User: An arginine sits in a loop of a bacterial glutaredoxin, at the site this 94-residue minibinder is modelled against. How do mutations in the binder change the fit?

Target: MVTIYTKDYCPYCVQAKNLFTSLGVEFTEVDVTNNPDILMEIVEKTRMRTVPQIFIGDTFLGGYTDVAALHAEGKLLPMLEAK

Starting binder: GMKIKKVEINDKNELLIQLEDGGQFVDVAMRAEKNENGKYEISKLKMLYPADLSEEANDLYDFLAERAKVEMSSDDEVRAVFRQLVKLVAEFVQ

The two are predicted to dock like this:
């Protein structure tokens, strides 16, 4: 299951969602714009301060550029299918 | 530049600041907790923002991280320090 942590007005968040949509992959979006409890939890977990933050299950993949690189290398879809 | 949009100091000794830049939001969360000596220290400083704002947000993070090296003796002092940090952020982003 893909989960994307996002904020309002975030171009890379839009690109990440568009990427998974273009691949026909379902995802859950968690909007953290006005949610400080989720903000504290996710930043502590990943040690990243930027959105988007993208997960497959419990596995953190990084932000948009990280996932786009995985896709360009042919690695993203196998990770989704290995579940 | 960034402008402070919302500030909250809550009963959990947390300072929450939301800044806005061109419709985008930079969120700052700080928490004060008692240390092993019974004094308060800022135990958490977290920020979350869109990746395209990283330069400005990283400068703010570094500014706050240095000023968060403080020890406080009471809840009242925690709140006073949080209010001062808000003033310093307002000056920093101007």

Model: Structures and outcomes here are all computed, with each mutation's effect inferred from a predicted complex rather than measured. That arginine is the target's Arg49, and the binder's fourth strand runs alongside it, joined by backbone hydrogen bonds. Each mutant is compared with the template, the best design so far.

User: What does K6L do?

Model: It is expected to hurt. The binder's Lys6, on strand 1, only grazes the target's Asn34, yet with leucine the complex cannot be modelled reliably. So faint a contact does not explain the loss.

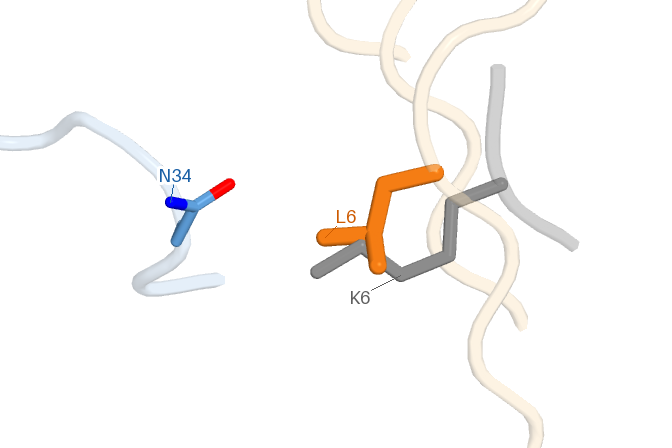
K6L is shown near the target's Asn34, with the old side chain gray, the new one orange and the target's residues blue. Dashes in these pictures mark polar contacts in a single prediction; the text follows the consensus of the predictions, so the two can differ.

User: And Q24M+A29V+A51P?

Model: Predicted affinity increases, making this the template. On strand 3, the binder's Val29 extends alanine's contact with the target's Met40 to Pro36 and Leu39, plausibly filling a hydrophobic patch. Its Met24 gives up a hydrogen bond to the target's Tyr9. In the loop, its Pro51 still touches the target's Tyr12 and Thr50 but, lacking an amide hydrogen, loses the backbone bond to Val51. No single mutation can take the credit.

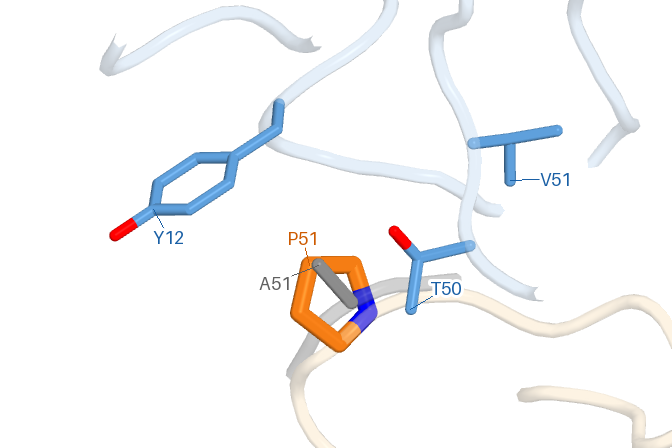
A51P is shown with the target's Tyr12, Thr50 and Val51.

User: What about K46R+L48E+P51N+N58W?

Model: Predicted binding falls sharply, and no dependable pose emerges. The binder's Leu48, on strand 4, normally nestles among the target's Val32, Leu39, Val43 and Val51. Burying a charge there could be costly, though three other mutations cloud the picture.

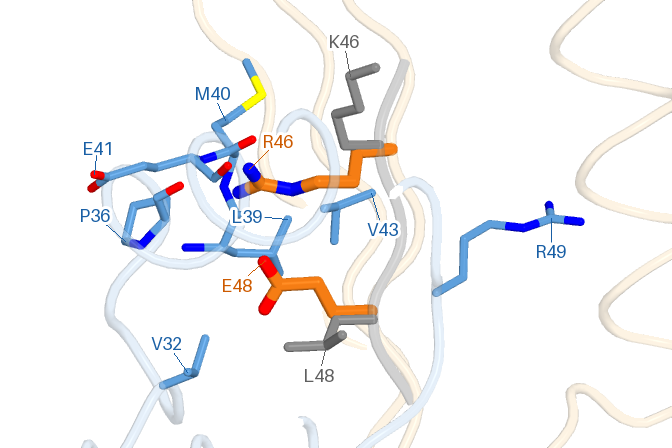
L48E and K46R are overlaid on the template's pose, near the target's Leu39, Met40 and Val43.

User: N58Y?

Model: This is predicted to be strongly deleterious. The binder's Asn58, on helix 1, hydrogen-bonds to the target's Arg49, and with tyrosine the docking becomes uncertain. A large ring may not fit there, which would also agree with the tryptophan mutant.

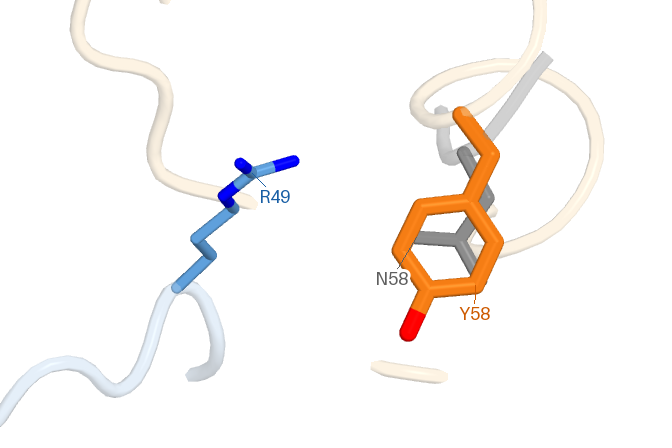
N58Y is shown beside the target's Arg49.

User: How does L16F+F25M+L48F+Y49L fare?

Model: It is expected to hurt badly, leaving no trustworthy complex. It alters the binder's contacts with the target's Pro36, Tyr9, hydrophobic pocket and Arg49 all at once. Phenylalanine may overfill the pocket, but that is not isolated.

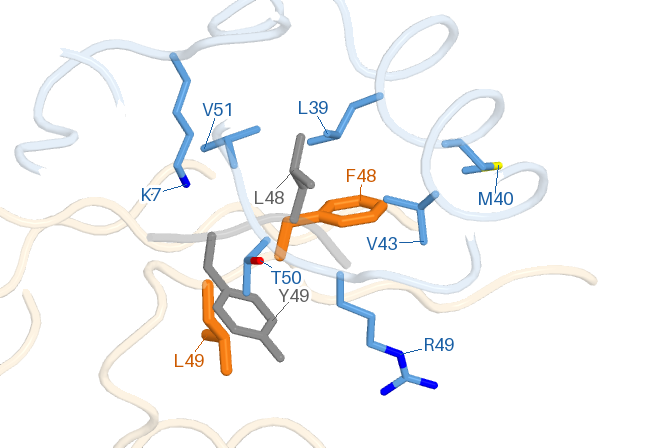
L48F and Y49L are shown with the target's Leu39, Val43, Arg49 and Val51.

User: And E14N+F25I+Y49I?

Model: Predicted affinity decreases. The binder's Asn14 replaces a like-charge pairing with the target's Asp37 by a hydrogen bond, and its Ile25 still meets the target's Tyr9. However, its Ile49 loses tyrosine's contact with the target's Thr50 and backbone bond to Val51, while its Leu48 makes fewer contacts. A looser fourth strand may outweigh the gains.

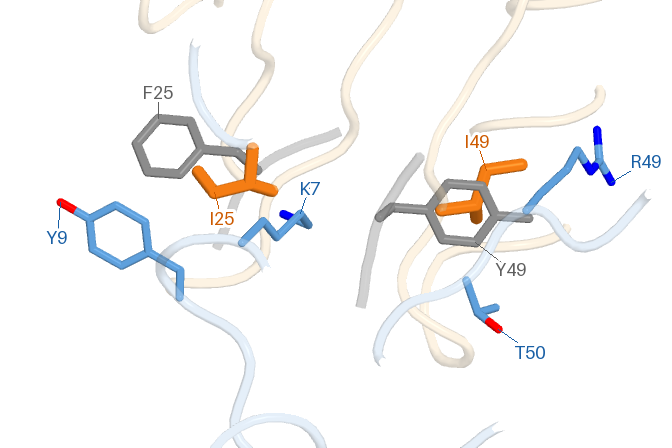
Y49I and F25I are shown with the target's Tyr9, Arg49 and Thr50.

User: What happens with Q18W+K46L+L48E+Y61F?

Model: The mutant is predicted to diminish binding greatly, and its placement is unresolved. Glutamate again replaces the pocket leucine, a likely cause, although the binder's side chains facing the target's Asn34, Met40 and Arg49 change too.

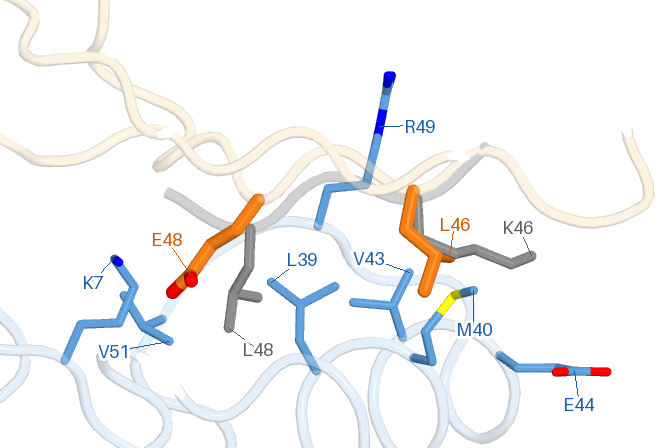
L48E and K46L are overlaid on the template's pose, near the target's Leu39, Val43 and Glu44.

User: K46Y?

Model: It is expected to help, and becomes the template. The binder's Lys46, on strand 4, lay against the target's Met40 and Val43. Tyrosine keeps both contacts and also touches and hydrogen-bonds to the target's Glu44, whose salt bridge to the binder's Lys44 disappears. A ring with a polar tip seems to suit this partly hydrophobic, partly acidic helix face.

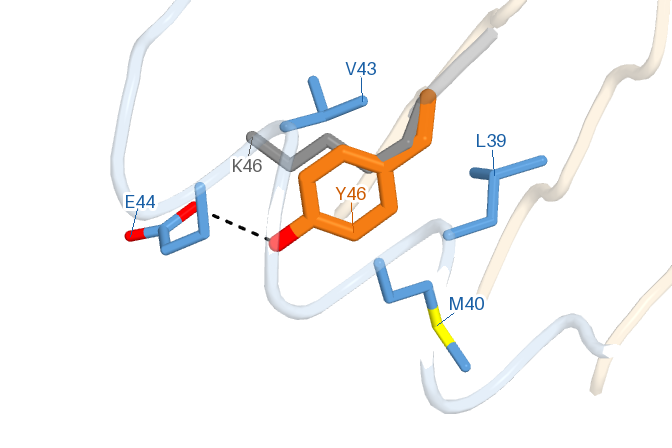
K46Y is shown with the target's Met40, Val43 and Glu44.

User: What of D27M+K44H+L48V?

Model: Predicted affinity drops steeply, without a credible pose. Methionine cannot replace the salt bridge from the binder's Asp27, on strand 3, to the target's Lys7, and valine may underfill the pocket. The binder's Lys44 had little contact to lose.

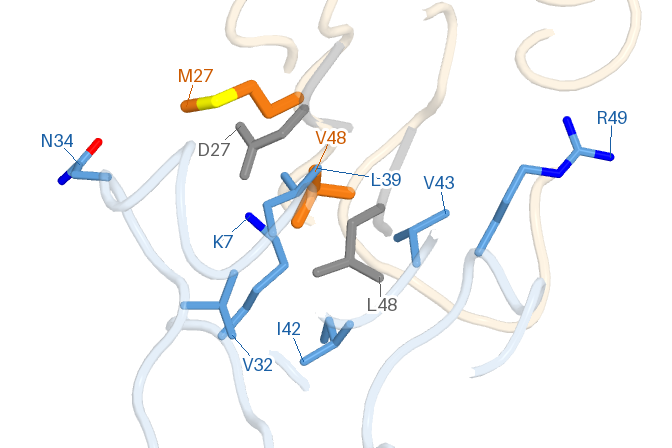
L48V and D27M are overlaid on the template's pose, near the target's Lys7, Val32 and Leu39.

User: And G23D+D27E+Y49F+N58Y?

Model: This combination is predicted to be highly deleterious, with no settled arrangement. It includes N58Y, already damaging alone, so it says little about the longer acid facing the target's Lys7 or the hydroxyl removed near its Arg49.

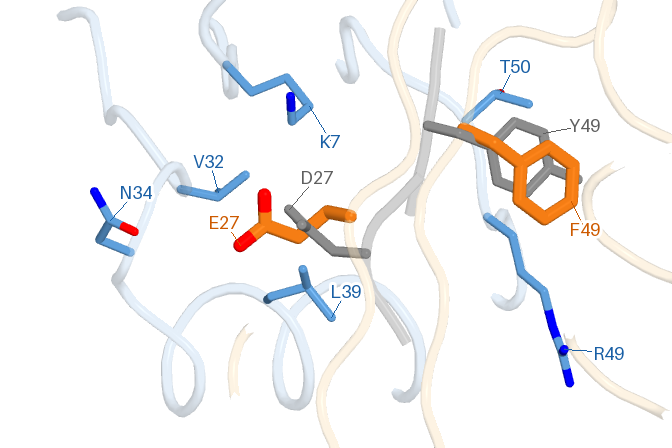
Y49F and D27E are shown with the target's Lys7, Arg49 and Thr50.

User: L16T+V29Y+L64I?

Model: These are expected to hurt considerably. On strand 2, the binder's Thr16 loses leucine's contact with the target's Pro36. Its Tyr29 reaches the target's Pro36 and Met40 but leaves Leu39, while binder position 64 stays clear of the interface. Poorer coverage of the target's helix may be responsible.

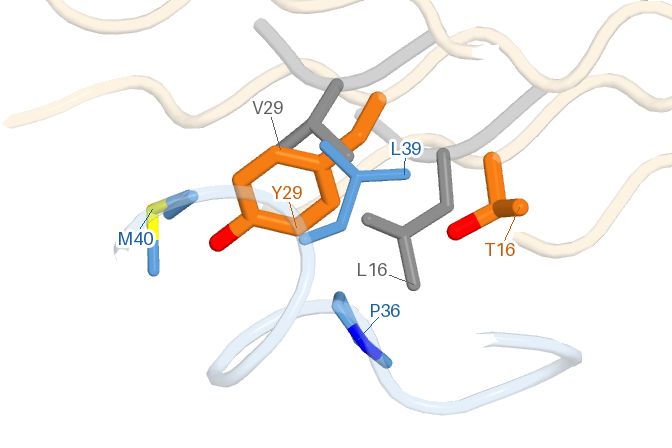
V29Y and L16T are shown with the target's Pro36, Leu39 and Met40.

User: How about E14R+Y46R+P50L?

Model: Predicted binding is much weaker, and the pose is in doubt. Arginine might complement the target's Asp37, but the binder also loses its ring over the target's Met40 and Val43, and a loop proline touching the target's Cys10. Either loss could matter.

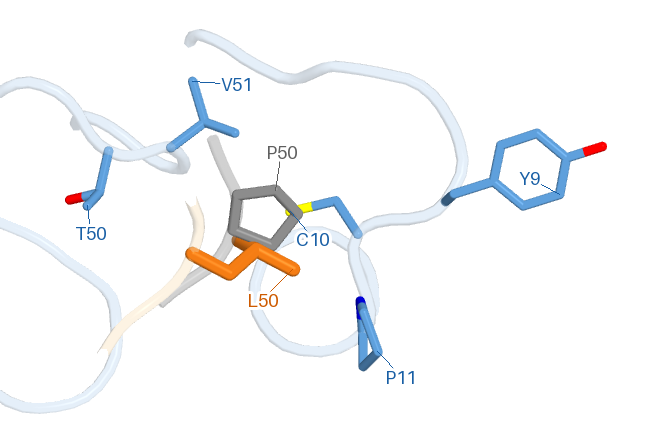
P50L is shown near the target's Cys10, Pro11 and Val51.

User: L16Y?

Model: It is predicted to boost binding, so the template now carries it. Like leucine, the binder's Tyr16 rests on the target's Pro36, and aromatic rings often stack well against proline. The binder's Lys6 and Gln18 also gain hydrogen bonds to the target's Asn34, perhaps offsetting contacts lost at its Leu39 and Met40.

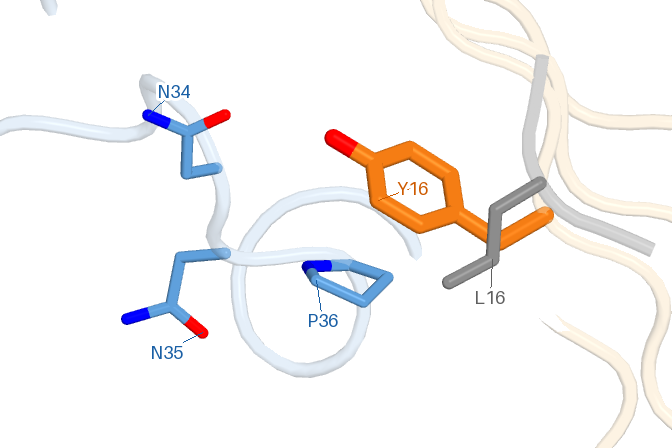
L16Y is shown with the target's Asn34, Asn35 and Pro36.

User: And M47A?

Model: It is predicted to be neutral, and the template stays. Either side chain at this strand 4 position merely brushes the target's Val43 and Arg49, so its size seems to matter little.

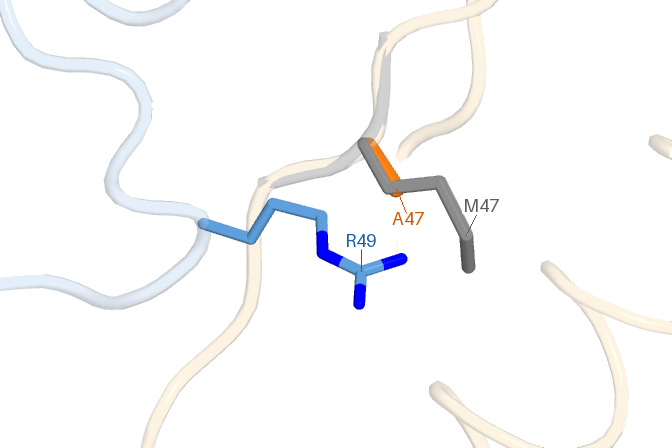
M47A is shown near the target's Arg49.

User: What does L48D do?

Model: Predicted affinity plunges, and the binder has no reliable placement. Here the leucine, which touches the target's Lys7 and Arg49 as well as the hydrophobic pocket, changes alone. A short, charged side chain probably cannot fill that space or recover the cost of shedding water.

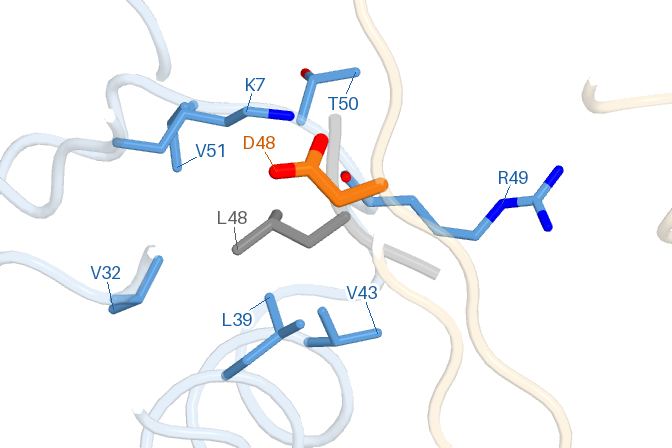
L48D is shown among the target's Val32, Leu39, Val43 and Val51.

User: And G23L+M24Q+M47A+D52N?

Model: The set is predicted to be beneficial and is carried forward. The binder's Leu23, in a loop, lies against the target's Tyr9, which glycine hardly reached, and its restored Gln24 hydrogen-bonds to that tyrosine's backbone. Its Ala47 and Asn52 make little or no contact, and its Tyr46 loses the hydrogen bond to the target's Glu44. A closer hold on the target's Tyr9 is a plausible, unisolated cause.

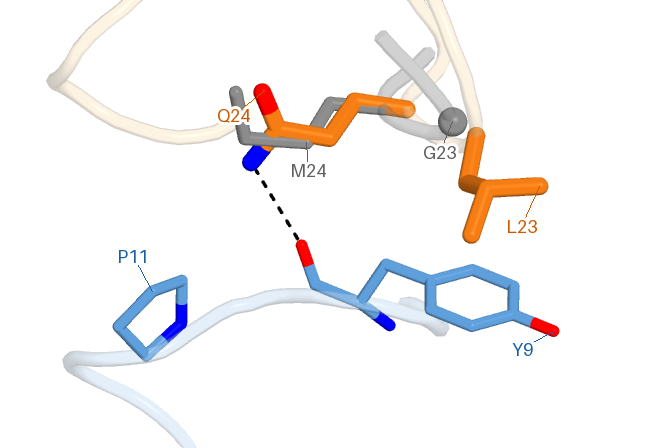
M24Q and G23L are shown with the target's Tyr9 and Pro11.

User: Which design is best overall?

Model: That one, L16Y+G23L+A29V+K46Y+M47A+A51P+D52N relative to the start. Its predicted binding is far better, and its interface is modelled with confidence.

Final binder: GMKIKKVEINDKNELYIQLEDGLQFVDVVMRAEKNENGKYEISKLYALYPPNLSEEANDLYDFLAERAKVEMSSDDEVRAVFRQLVKLVAEFVQ

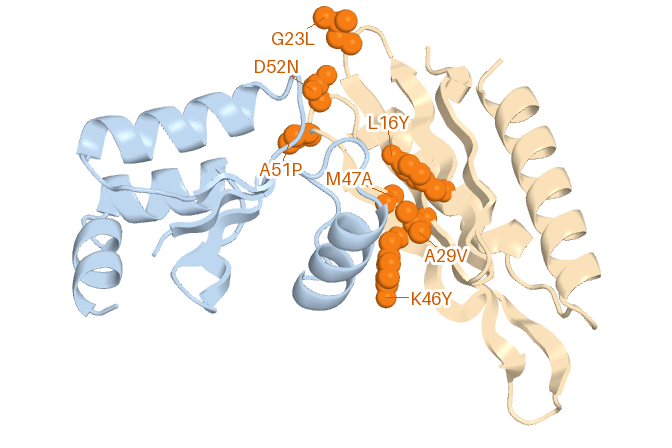
The final complex shows the target in pale blue and the binder in pale orange, with side chains that differ from the start as orange spheres.

User: What does this target want from a binder?

Model: The predictions favor leucine at binder position 48, filling the target's hydrophobic pocket, with the binder's Tyr49 pairing along the backbone at the target's Arg49 and Val51. Tyrosines at binder positions 16 and 46 suit the target's Pro36 and its Met40 and Val43, respectively. With less direct support, they favor the binder's Val29 against that same helix, its Asp27 opposite the target's Lys7, and its Leu23 and Gln24 around the target's Tyr9. They disfavor an acid at binder position 48, a bulky ring at 58 and leucine in place of the binder's Lys6.